The target was ribosomal silencing factor RsfS from Flavobacteriales.

Target sequence: MTLKDTIVEGYLEGKAKDVICLDLRNIDGAVSDFFIIAHGDSATHVEGINRSIYKKCVNALNEKPWHEEGKGNSEWILMDYVNVVAHIFYKEKRGFYNIEDLWGDAPREEFNITENA

Starting nanobody, numbered sequentially along the chain: EVQLVESGGGLVQPGGSLTLSCAASGFTSSDYINAWYRQAPGKKRELVAYIPDDGSTNNMDSVKGRFTISRDNAKNSVYLQMNSLRAEDTAVYYCAKRMPYSSLLGILVRAYWGQGTLVTVSS

In silico complex, binder last:
């Protein structure tokens, strides 16, 4: 199971909303292979998604992020796994920053779905 | 003016070894991750190994136990020791440098790539 797929499972187990993956591998100047972006409905939910992703990656792959940012305020948590970057927004901040639009030409996959793991 | 130059590629038999080198010039910051990627014909680029500034090394599952990344900061060089090579390791290998994503710098983070060095594993 790939790092990308494992991170997506972490989002879904954490009940993240509107999970998308942007495939950056064919985008010139891109600094990672994938961005994965979702939101939570509260600070506690955002923190829960962060922990779900972290635990899934450690347990399944023994992988830890190289860099994390934003864990203190839970408005935008960023987990940089080098080839994959996970973004977790508080719902209202996702549209404000709108980082998805910057990579609007990248192929995207959506996982906002059946809700069952 | 920044440059990354790979070397050390070539033809090698299955089970053999190669050492790839990546020489960097023009970089003024030390807060970069150094990485090796590869791209086989007809496939998308994939991360192989990386080493952040703190020296911890990380190998992806496809090469774990066979490849070792290392760095010599005095020579501004990064190395990939490749052992127990297999036919599926045939690819163009690229070195890269980049900074971590940050909410302050996230969209402005740059990655720098070399031109690549070909590794062919064939009997």
């Amino acid at each position: 199971m790939t790092l990308k797929d494992t991170i997506v499972e972490g989002y879904l187990e954490g009940k993240a909303k509107d999970v998308i993956c942007l495939d950056l591998r064919n985008i010139d100047g891109a600094v990672s292979d994938f961005f994965i972006i979702a939101h939570g409905d509260s600070a506690t939910h955002v923190e829960g998604i962060n922990r779900s992703i972290y635990k899934k990656c450690v347990n399944a792959l023994n992988e830890k992020p190289w860099h994390e940012e934003g864990k203190g305020n839970s408005e935008w948590i960023l987990m940089d796994y080098v080839n994959v970057v996970a973004h977790i927004f508080y719902k209202e901040k996702r549209g404000f920053y709108n980082i998805e639009d910057l990579w609007g030409d990248a192929p995207r996959e959506e996982f906002n779905i059946t809700e069952n793991a | 003016e920044v440059q990354l130059v790979e070397s050390g590629g070539g033809l090698v038999q299955p089970g053999g070894s190669l050492t790839l080198s990546c020489a960097a010039s023009g970089f003024t910051s030390s807060d970069y991750i150094n990485a090796w990627y590869r791209q086989a014909p007809g496939k998308k680029r994939e991360l192989v190994a990386y080493i952040p500034d703190d020296g911890s090394t990380n190998n992806m599952d496809s090469v774990k136990g066979r490849f070792t990344i290392s760095r010599d900061n005095a020579k501004n060089s990064v190395y990939l020791q490749m052992n127990s090579l297999r036919a599926e390791d045939t690819a163009v290998y690229y070195c890269a440098k980049r900074m971590p994503y940050s909410s302050l710098l996230g969209i402005l983070v740059r990655a720098y790539w070399g031109q690549g060095t070909l590794v062919t594993v064939s009997s």

All structures and binding outcomes described here are computational predictions, and none has been measured.

## Step 1: Y50E and P100I

With Y50E in CDR2 and P100I in CDR3, predicted affinity fell sharply below that of the starting design, which remained the template (the best variant so far). The binder's Tyr50 had rested against target Val82, and its Pro100 against target Trp66 and His67. The variant could not be placed reliably on the target, so its contacts are unknown. A carboxylate is a poor partner for valine, and isoleucine is bulkier than proline, so either mutation could have done the damage.

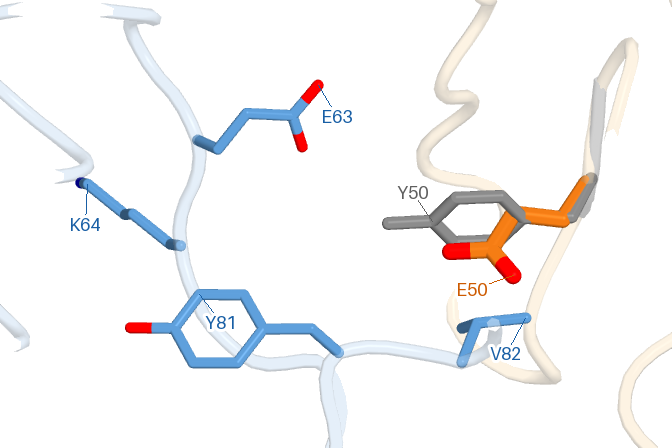
Y50E overlaid on the template's pose, with the old side chain in gray, the new one in orange and target Glu63, Lys64, Tyr81 and Val82 in blue. Each close-up shows one of several predicted models, with close polar atoms joined by dashes; only those that persist from model to model count as bonds in the text.

## Step 2: I33Y and R98A

Pairing I33Y in CDR1 with R98A in CDR3 caused a large fall in predicted affinity, and neither was kept. In the template, binder Ile33 lay against target Trp66 and Val82. Binder Arg98 formed a salt bridge with the target's Asp80, hydrogen-bonded to its Val82 backbone and leaned on its Val31 and Trp66. Alanine cannot supply those polar interactions, and tyrosine may have been too large for position 33. No dependable complex emerged to distinguish these explanations.

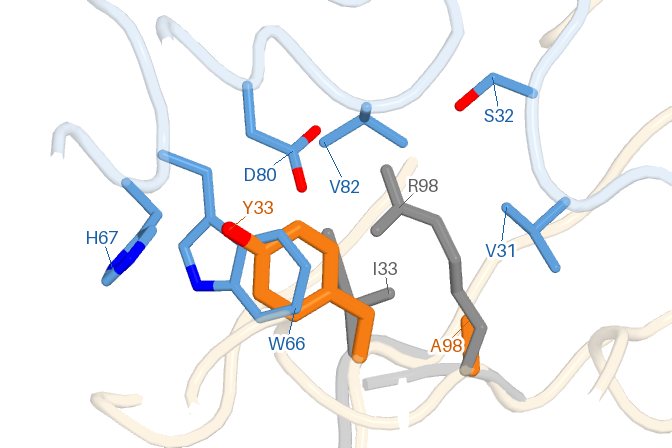
R98A and I33Y superimposed on the template's pose, near target Val31, Trp66, Asp80 and Val82.

## Step 3: M99I and S103N

The CDR3 mutations M99I and S103N left predicted affinity about level, so the template stayed. Binder residue 99 only grazed target Trp66, whether it was methionine or isoleucine. Binder Asn103 kept the serine's backbone hydrogen bond to target Glu69 and its contact with target Trp76, but traded the side-chain bond to Glu69 for one to the Trp76 backbone. That looked like a roughly even exchange.

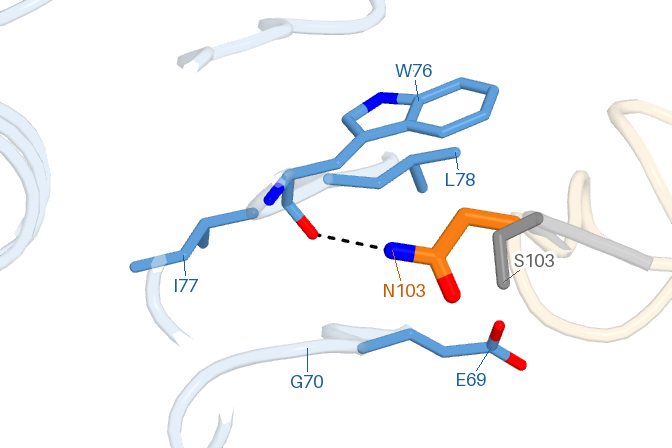
S103N beside target Glu69, Trp76 and Leu78.

## Step 4: I33P, Y101F and S103D

Predicted affinity dropped steeply with I33P, Y101F and S103D, and the variant, which had no trustworthy pose, was set aside. Binder Tyr101 had sat among target Val31, Phe35, Leu78 and Val85, a hydrophobic patch that phenylalanine might be expected to tolerate. The other mutations looked riskier. Aspartate put a negative charge where binder Ser103 had bonded to target Glu69, and proline could have distorted the binder's backbone at 33. None was tested alone.

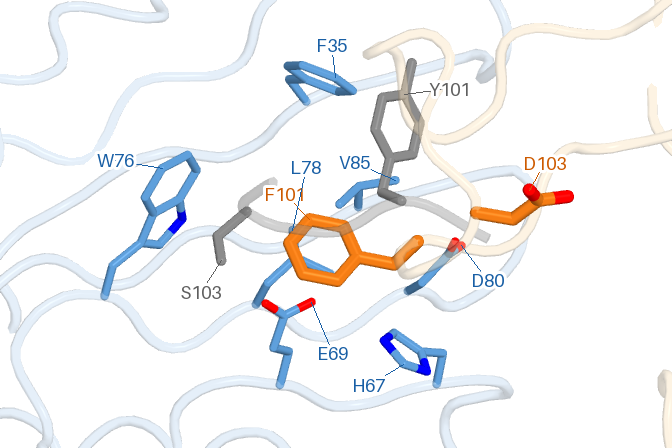
Y101F and S103D laid onto the template's pose, among target Phe35, Glu69, Trp76, Leu78 and Val85.

## Step 5: R98D and S102I

R98D with S102I sent predicted affinity far down, and the template was unchanged. No reliable binding geometry was found, but the old contacts suggest a cause. Reversing the charge of binder Arg98 would turn attraction to target Asp80 into repulsion. Isoleucine also lacks the hydroxyl with which binder Ser102 had hydrogen-bonded to target Glu69.

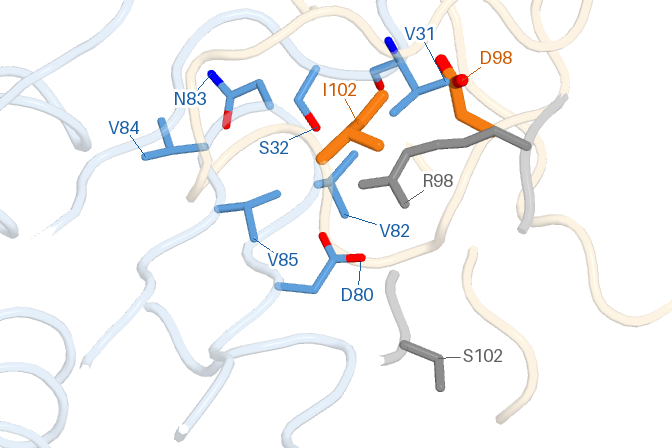
R98D and S102I overlaid on the template's pose, with target Val31, Asp80, Val82 and Val85.

## Step 6: M99I, P100Y and I107V

Combining M99I, P100Y and I107V lowered predicted affinity, left the pose uncertain and did not replace the template. M99I had seemed harmless in step 3, which points toward the other mutations. Tyrosine may have crowded target Trp66 and His67, where the compact binder Pro100 had fitted. Shortening binder Ile107 may also have loosened its contact with Leu102 in a target helix.

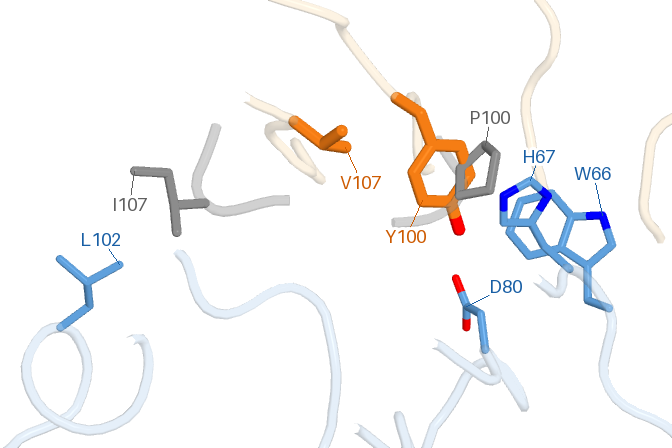
P100Y and I107V placed on the template's pose, near target Trp66, His67 and Leu102.

## Step 7: R98L and S103G

R98L and S103G together cut predicted affinity heavily and were not carried forward. Leucine could in principle mimic the greasy stem of binder Arg98, but not its salt bridge to target Asp80 or its bond to the target backbone. Glycine removed the hydroxyl that binder Ser103 had offered target Glu69. There was no convincing pose to inspect, though steps 2 and 5 make the lost arginine the likelier cause.

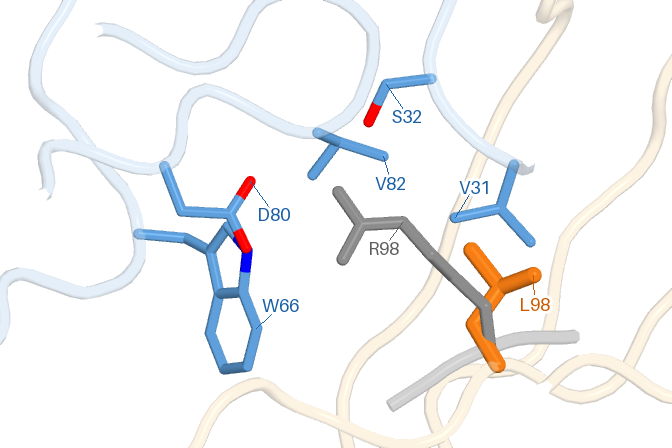
R98L with target Val31, Trp66, Asp80 and Val82.

## Step 8: Y50W, P100A and A111Q

With Y50W, P100A and A111Q, predicted affinity rose sharply, and this variant became the template. The larger ring of binder Trp50 reached target Trp66 as well as Val82. Binder Ala100 kept the proline's contacts with target Trp66 and His67. Binder Gln111 still touched target Val31 and added a main-chain hydrogen bond with target Gly29.

The framework joined in too: binder Arg45 lay against target Arg25 and bonded to its backbone, while binder Leu47 picked up target Val82. Fuller hydrophobic coverage and a better hold on the target's loop are both plausible reasons, but the gain belongs to the mutations as a set.

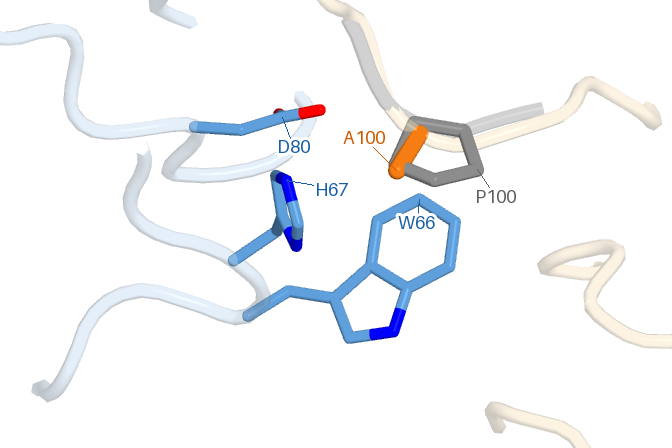
P100A next to target Trp66, His67 and Asp80.

## Step 9: R98G and A100T

R98G plus A100T brought predicted affinity far below the new template's, and both were dropped. Binder Arg98 had been bonding to the backbones of target Val31 and Val82 while pairing with target Asp80, none of which glycine can reproduce. Branched threonine at 100 may also have fitted poorly against target Trp66 and His67, although the complex was too uncertain to show it.

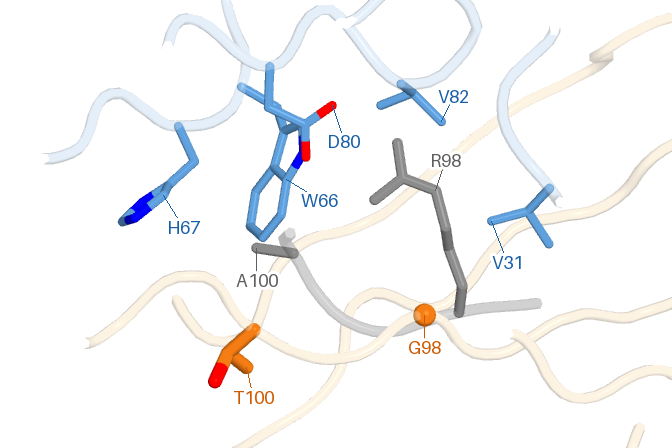
R98G and A100T with target Val31, Trp66, His67, Asp80 and Val82.

## Step 10: W50Y, M99P and Q111A

Predicted affinity fell with W50Y, M99P and Q111A, so the template held. Binder Tyr50 touched target Val82 but no longer Trp66, and binder Pro99 made no lasting contact. Binder Ala111 retained the main-chain bond with target Gly29, so that bond did not require glutamine.

Elsewhere, binder Leu47 lost target Val82, binder Arg98 lost its bond to target Val31, and binder Ala100 left target His67. New contacts from the binder's Arg45 and Ile107 to target Ser32 and Trp76, respectively, apparently did not compensate.

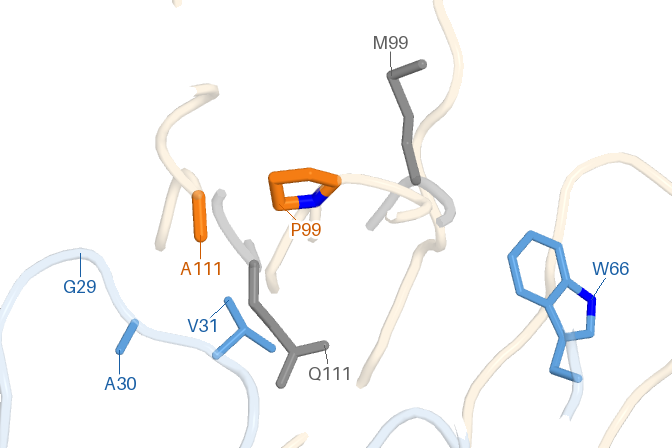
Q111A and M99P with target Gly29, Ala30, Val31 and Trp66.

## Step 11: W50N and Q111L

W50N and Q111L produced a steep fall in predicted affinity and were discarded. Small, polar asparagine would struggle to cover target Trp66 and Val82 as binder Trp50 had. Leucine at 111 might suit target Val31, but its side chain offers nothing to the polar backbone nearby. Both ideas rest on the template's contacts, since the variant had no well-defined pose.

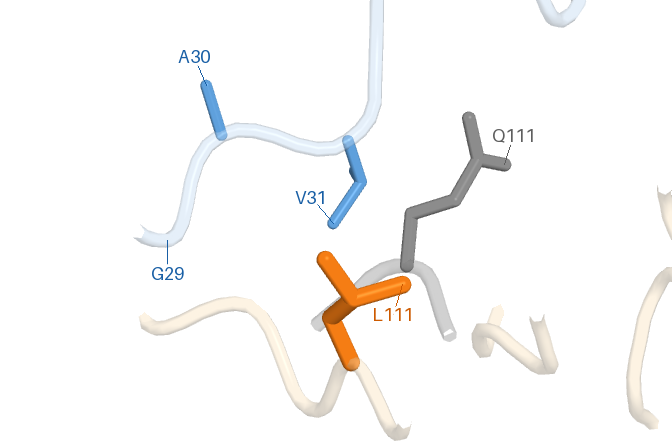
Q111L beside target Gly29, Ala30 and Val31.

## Step 12: S102L and S103G

S102L and S103G raised predicted affinity and were carried into a new template. Binder Ser102 had by then only brushed target Glu69 and Leu78, whereas the leucine settled against target Val31 and Asp80. Binder Gly103 gave up the serine's hydrogen bonds to target Glu69, so these were dispensable in this setting.

Neighboring contacts changed as well. Binder Ala100 gained a backbone hydrogen bond to target Trp66 and left target His67, while binder Tyr101 came to rest on both. Binder Leu47 lost target Val82, and binder Arg98 its bond to target Val31. Glycine's flexibility may have let CDR3 rearrange to seat the leucine, though neither mutation was isolated.

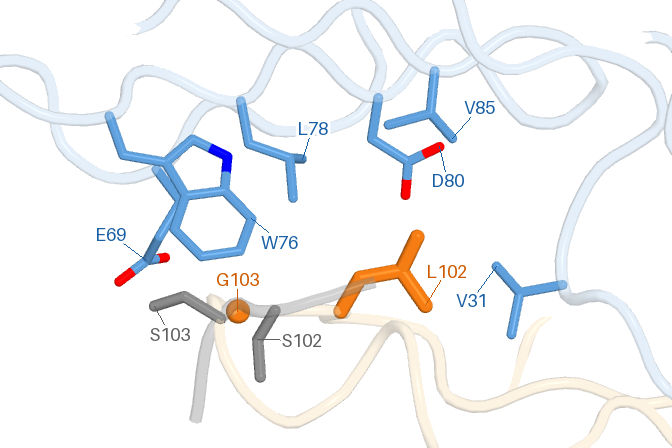
S102L and S103G among target Val31, Glu69, Trp76, Leu78 and Asp80.

## Step 13: W50Y, L104W and R110Y

Predicted affinity was essentially unchanged by W50Y, L104W and R110Y, and the template was retained. This time binder Tyr50 reached both target Trp66 and Val82. Binder Trp104 kept the leucine's contact with target Trp76 and extended to target Tyr97. Binder Tyr110 replaced the arginine's salt bridge to target Asp28 with a hydrogen bond and close packing. The framework gained contacts with target Val82 and Asn83, but bonds to the backbones of target Arg25 and Ala30 disappeared. Gains and losses may have canceled out.

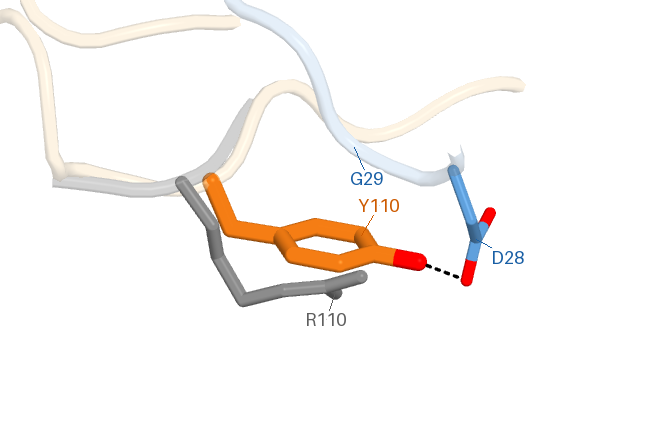
R110Y next to target Asp28 and Gly29.

## Step 14: D54E

On its own, D54E in CDR2 increased predicted affinity and entered the template. Binder residue 54 only skimmed target Trp66 both before and after. Glutamate keeps the charge and adds a methylene of reach, but the contacts do not explain the improvement.

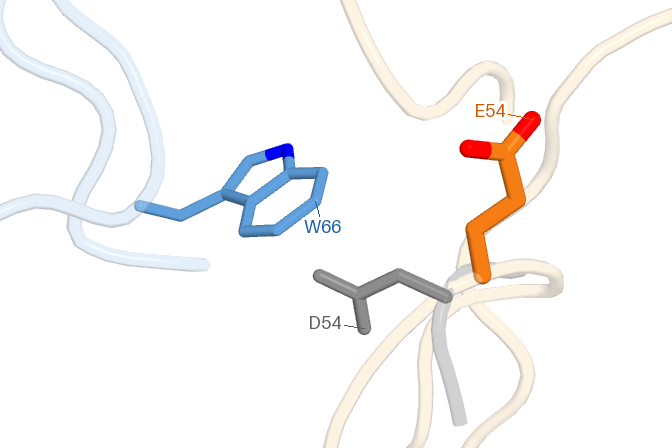
D54E near target Trp66.

## Step 15: A100I, Y101E and I107V

A100I, Y101E and I107V made predicted affinity plunge, and none was kept. The nanobody shifted on the target. Binder Glu101 found no stable partner, whereas the tyrosine had covered target Trp66 and His67. Binder Ile100 touched those residues but lacked the alanine's backbone bond.

In the template, binder Ile107 had nestled among target Phe35, Trp76, His87, Ile99 and Trp103; the valine instead met target Glu69 and Leu78. Binder Arg98 gained contacts, but binder Arg45 lost its hold on target Arg25 and its salt bridge to target Asp33. Swapping an aromatic ring for a negative charge near an acidic, partly hydrophobic surface plausibly contributed.

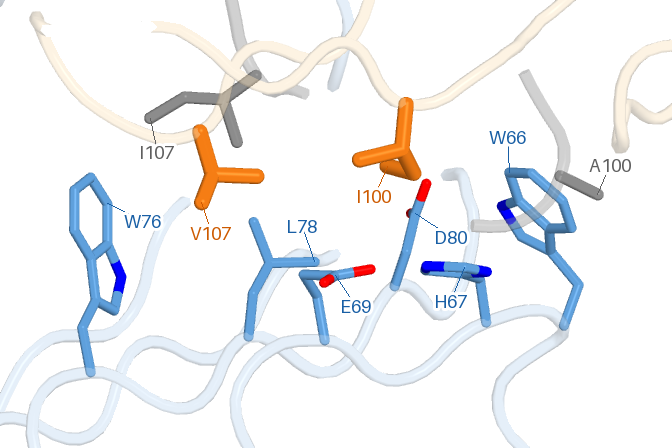
I107V and A100I, with the old binder laid onto the new pose, near target Trp66, His67, Glu69, Trp76 and Leu78.

## Step 16: Q111H

The single mutation Q111H reduced predicted affinity, leaving the template in place. Binder His111 kept the main-chain bond with target Gly29, lay against target Gly29 and Val31, and hydrogen-bonded to the backbones of target Ala30 and Val31. Its neighbor, binder Arg110, lost contact with target Gly29. The rigid ring may have displaced it, but the contacts give no clear explanation, and a residue that looks well connected need not help.

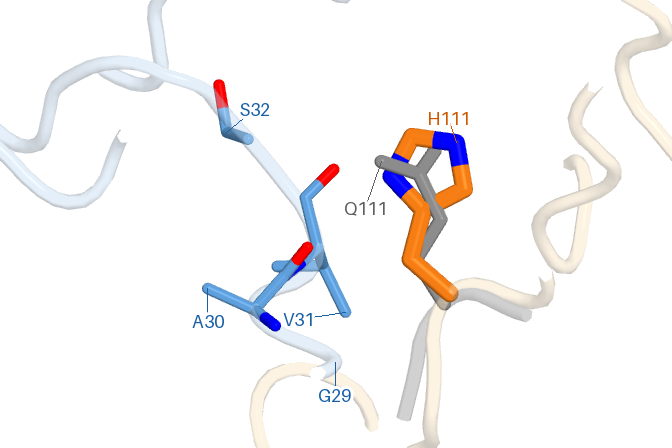
Q111H alongside target Gly29, Ala30, Val31 and Ser32.

## The resulting design

The best variant was the template from step 14. It carried Y50W, D54E, P100A, S102L, S103G and A111Q, and its predicted affinity was far above that of the starting design.

Final sequence: EVQLVESGGGLVQPGGSLTLSCAASGFTSSDYINAWYRQAPGKKRELVAWIPDEGSTNNMDSVKGRFTISRDNAKNSVYLQMNSLRAEDTAVYYCAKRMAYLGLLGILVRQYWGQGTLVTVSS

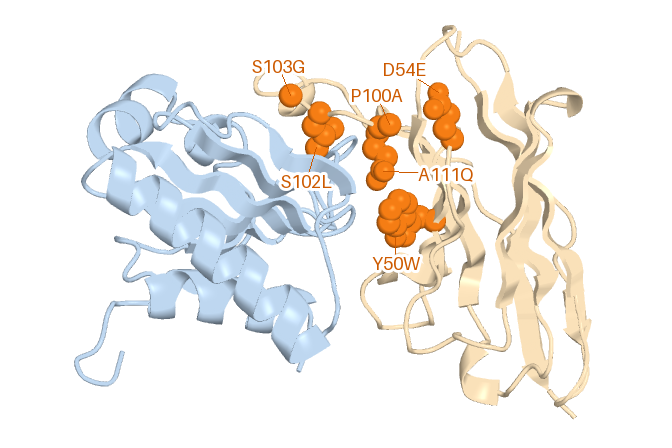
The whole final complex, with the target in pale blue, the binder in pale orange and the side chains that differ from the start as orange spheres.

The predictions favored arginine at binder position 98, paired with target Asp80 and bonded to the target's Val82 backbone. Every variant lacking it fared far worse, although each carried another mutation. Around it, the preferred surface was largely hydrophobic: binder Ile33 and Trp50 on target Trp66 and Val82, binder Tyr101 on target Trp66 and His67, binder Leu102 on target Val31, and binder Leu104 and Ile107 around target Trp76. Small residues at binder positions 100 and 103 accompanied the gains, and tyrosine at 50 was tolerated in one combination.

Along the target stretch from Arg25 to Asp33, the modeled interface used long polar side chains, namely binder Arg45, Arg110 and Gln111. Single mutations favored glutamine over histidine at 111 and, for unclear reasons, glutamate over aspartate at 54. On the less direct evidence of combined mutations, the predictions argued against replacing the binder's Arg98 or Ile33, shortening its Ile107, putting bulky or branched residues at 100, using asparagine at 50, or introducing acidic side chains at 50, 101 or 103.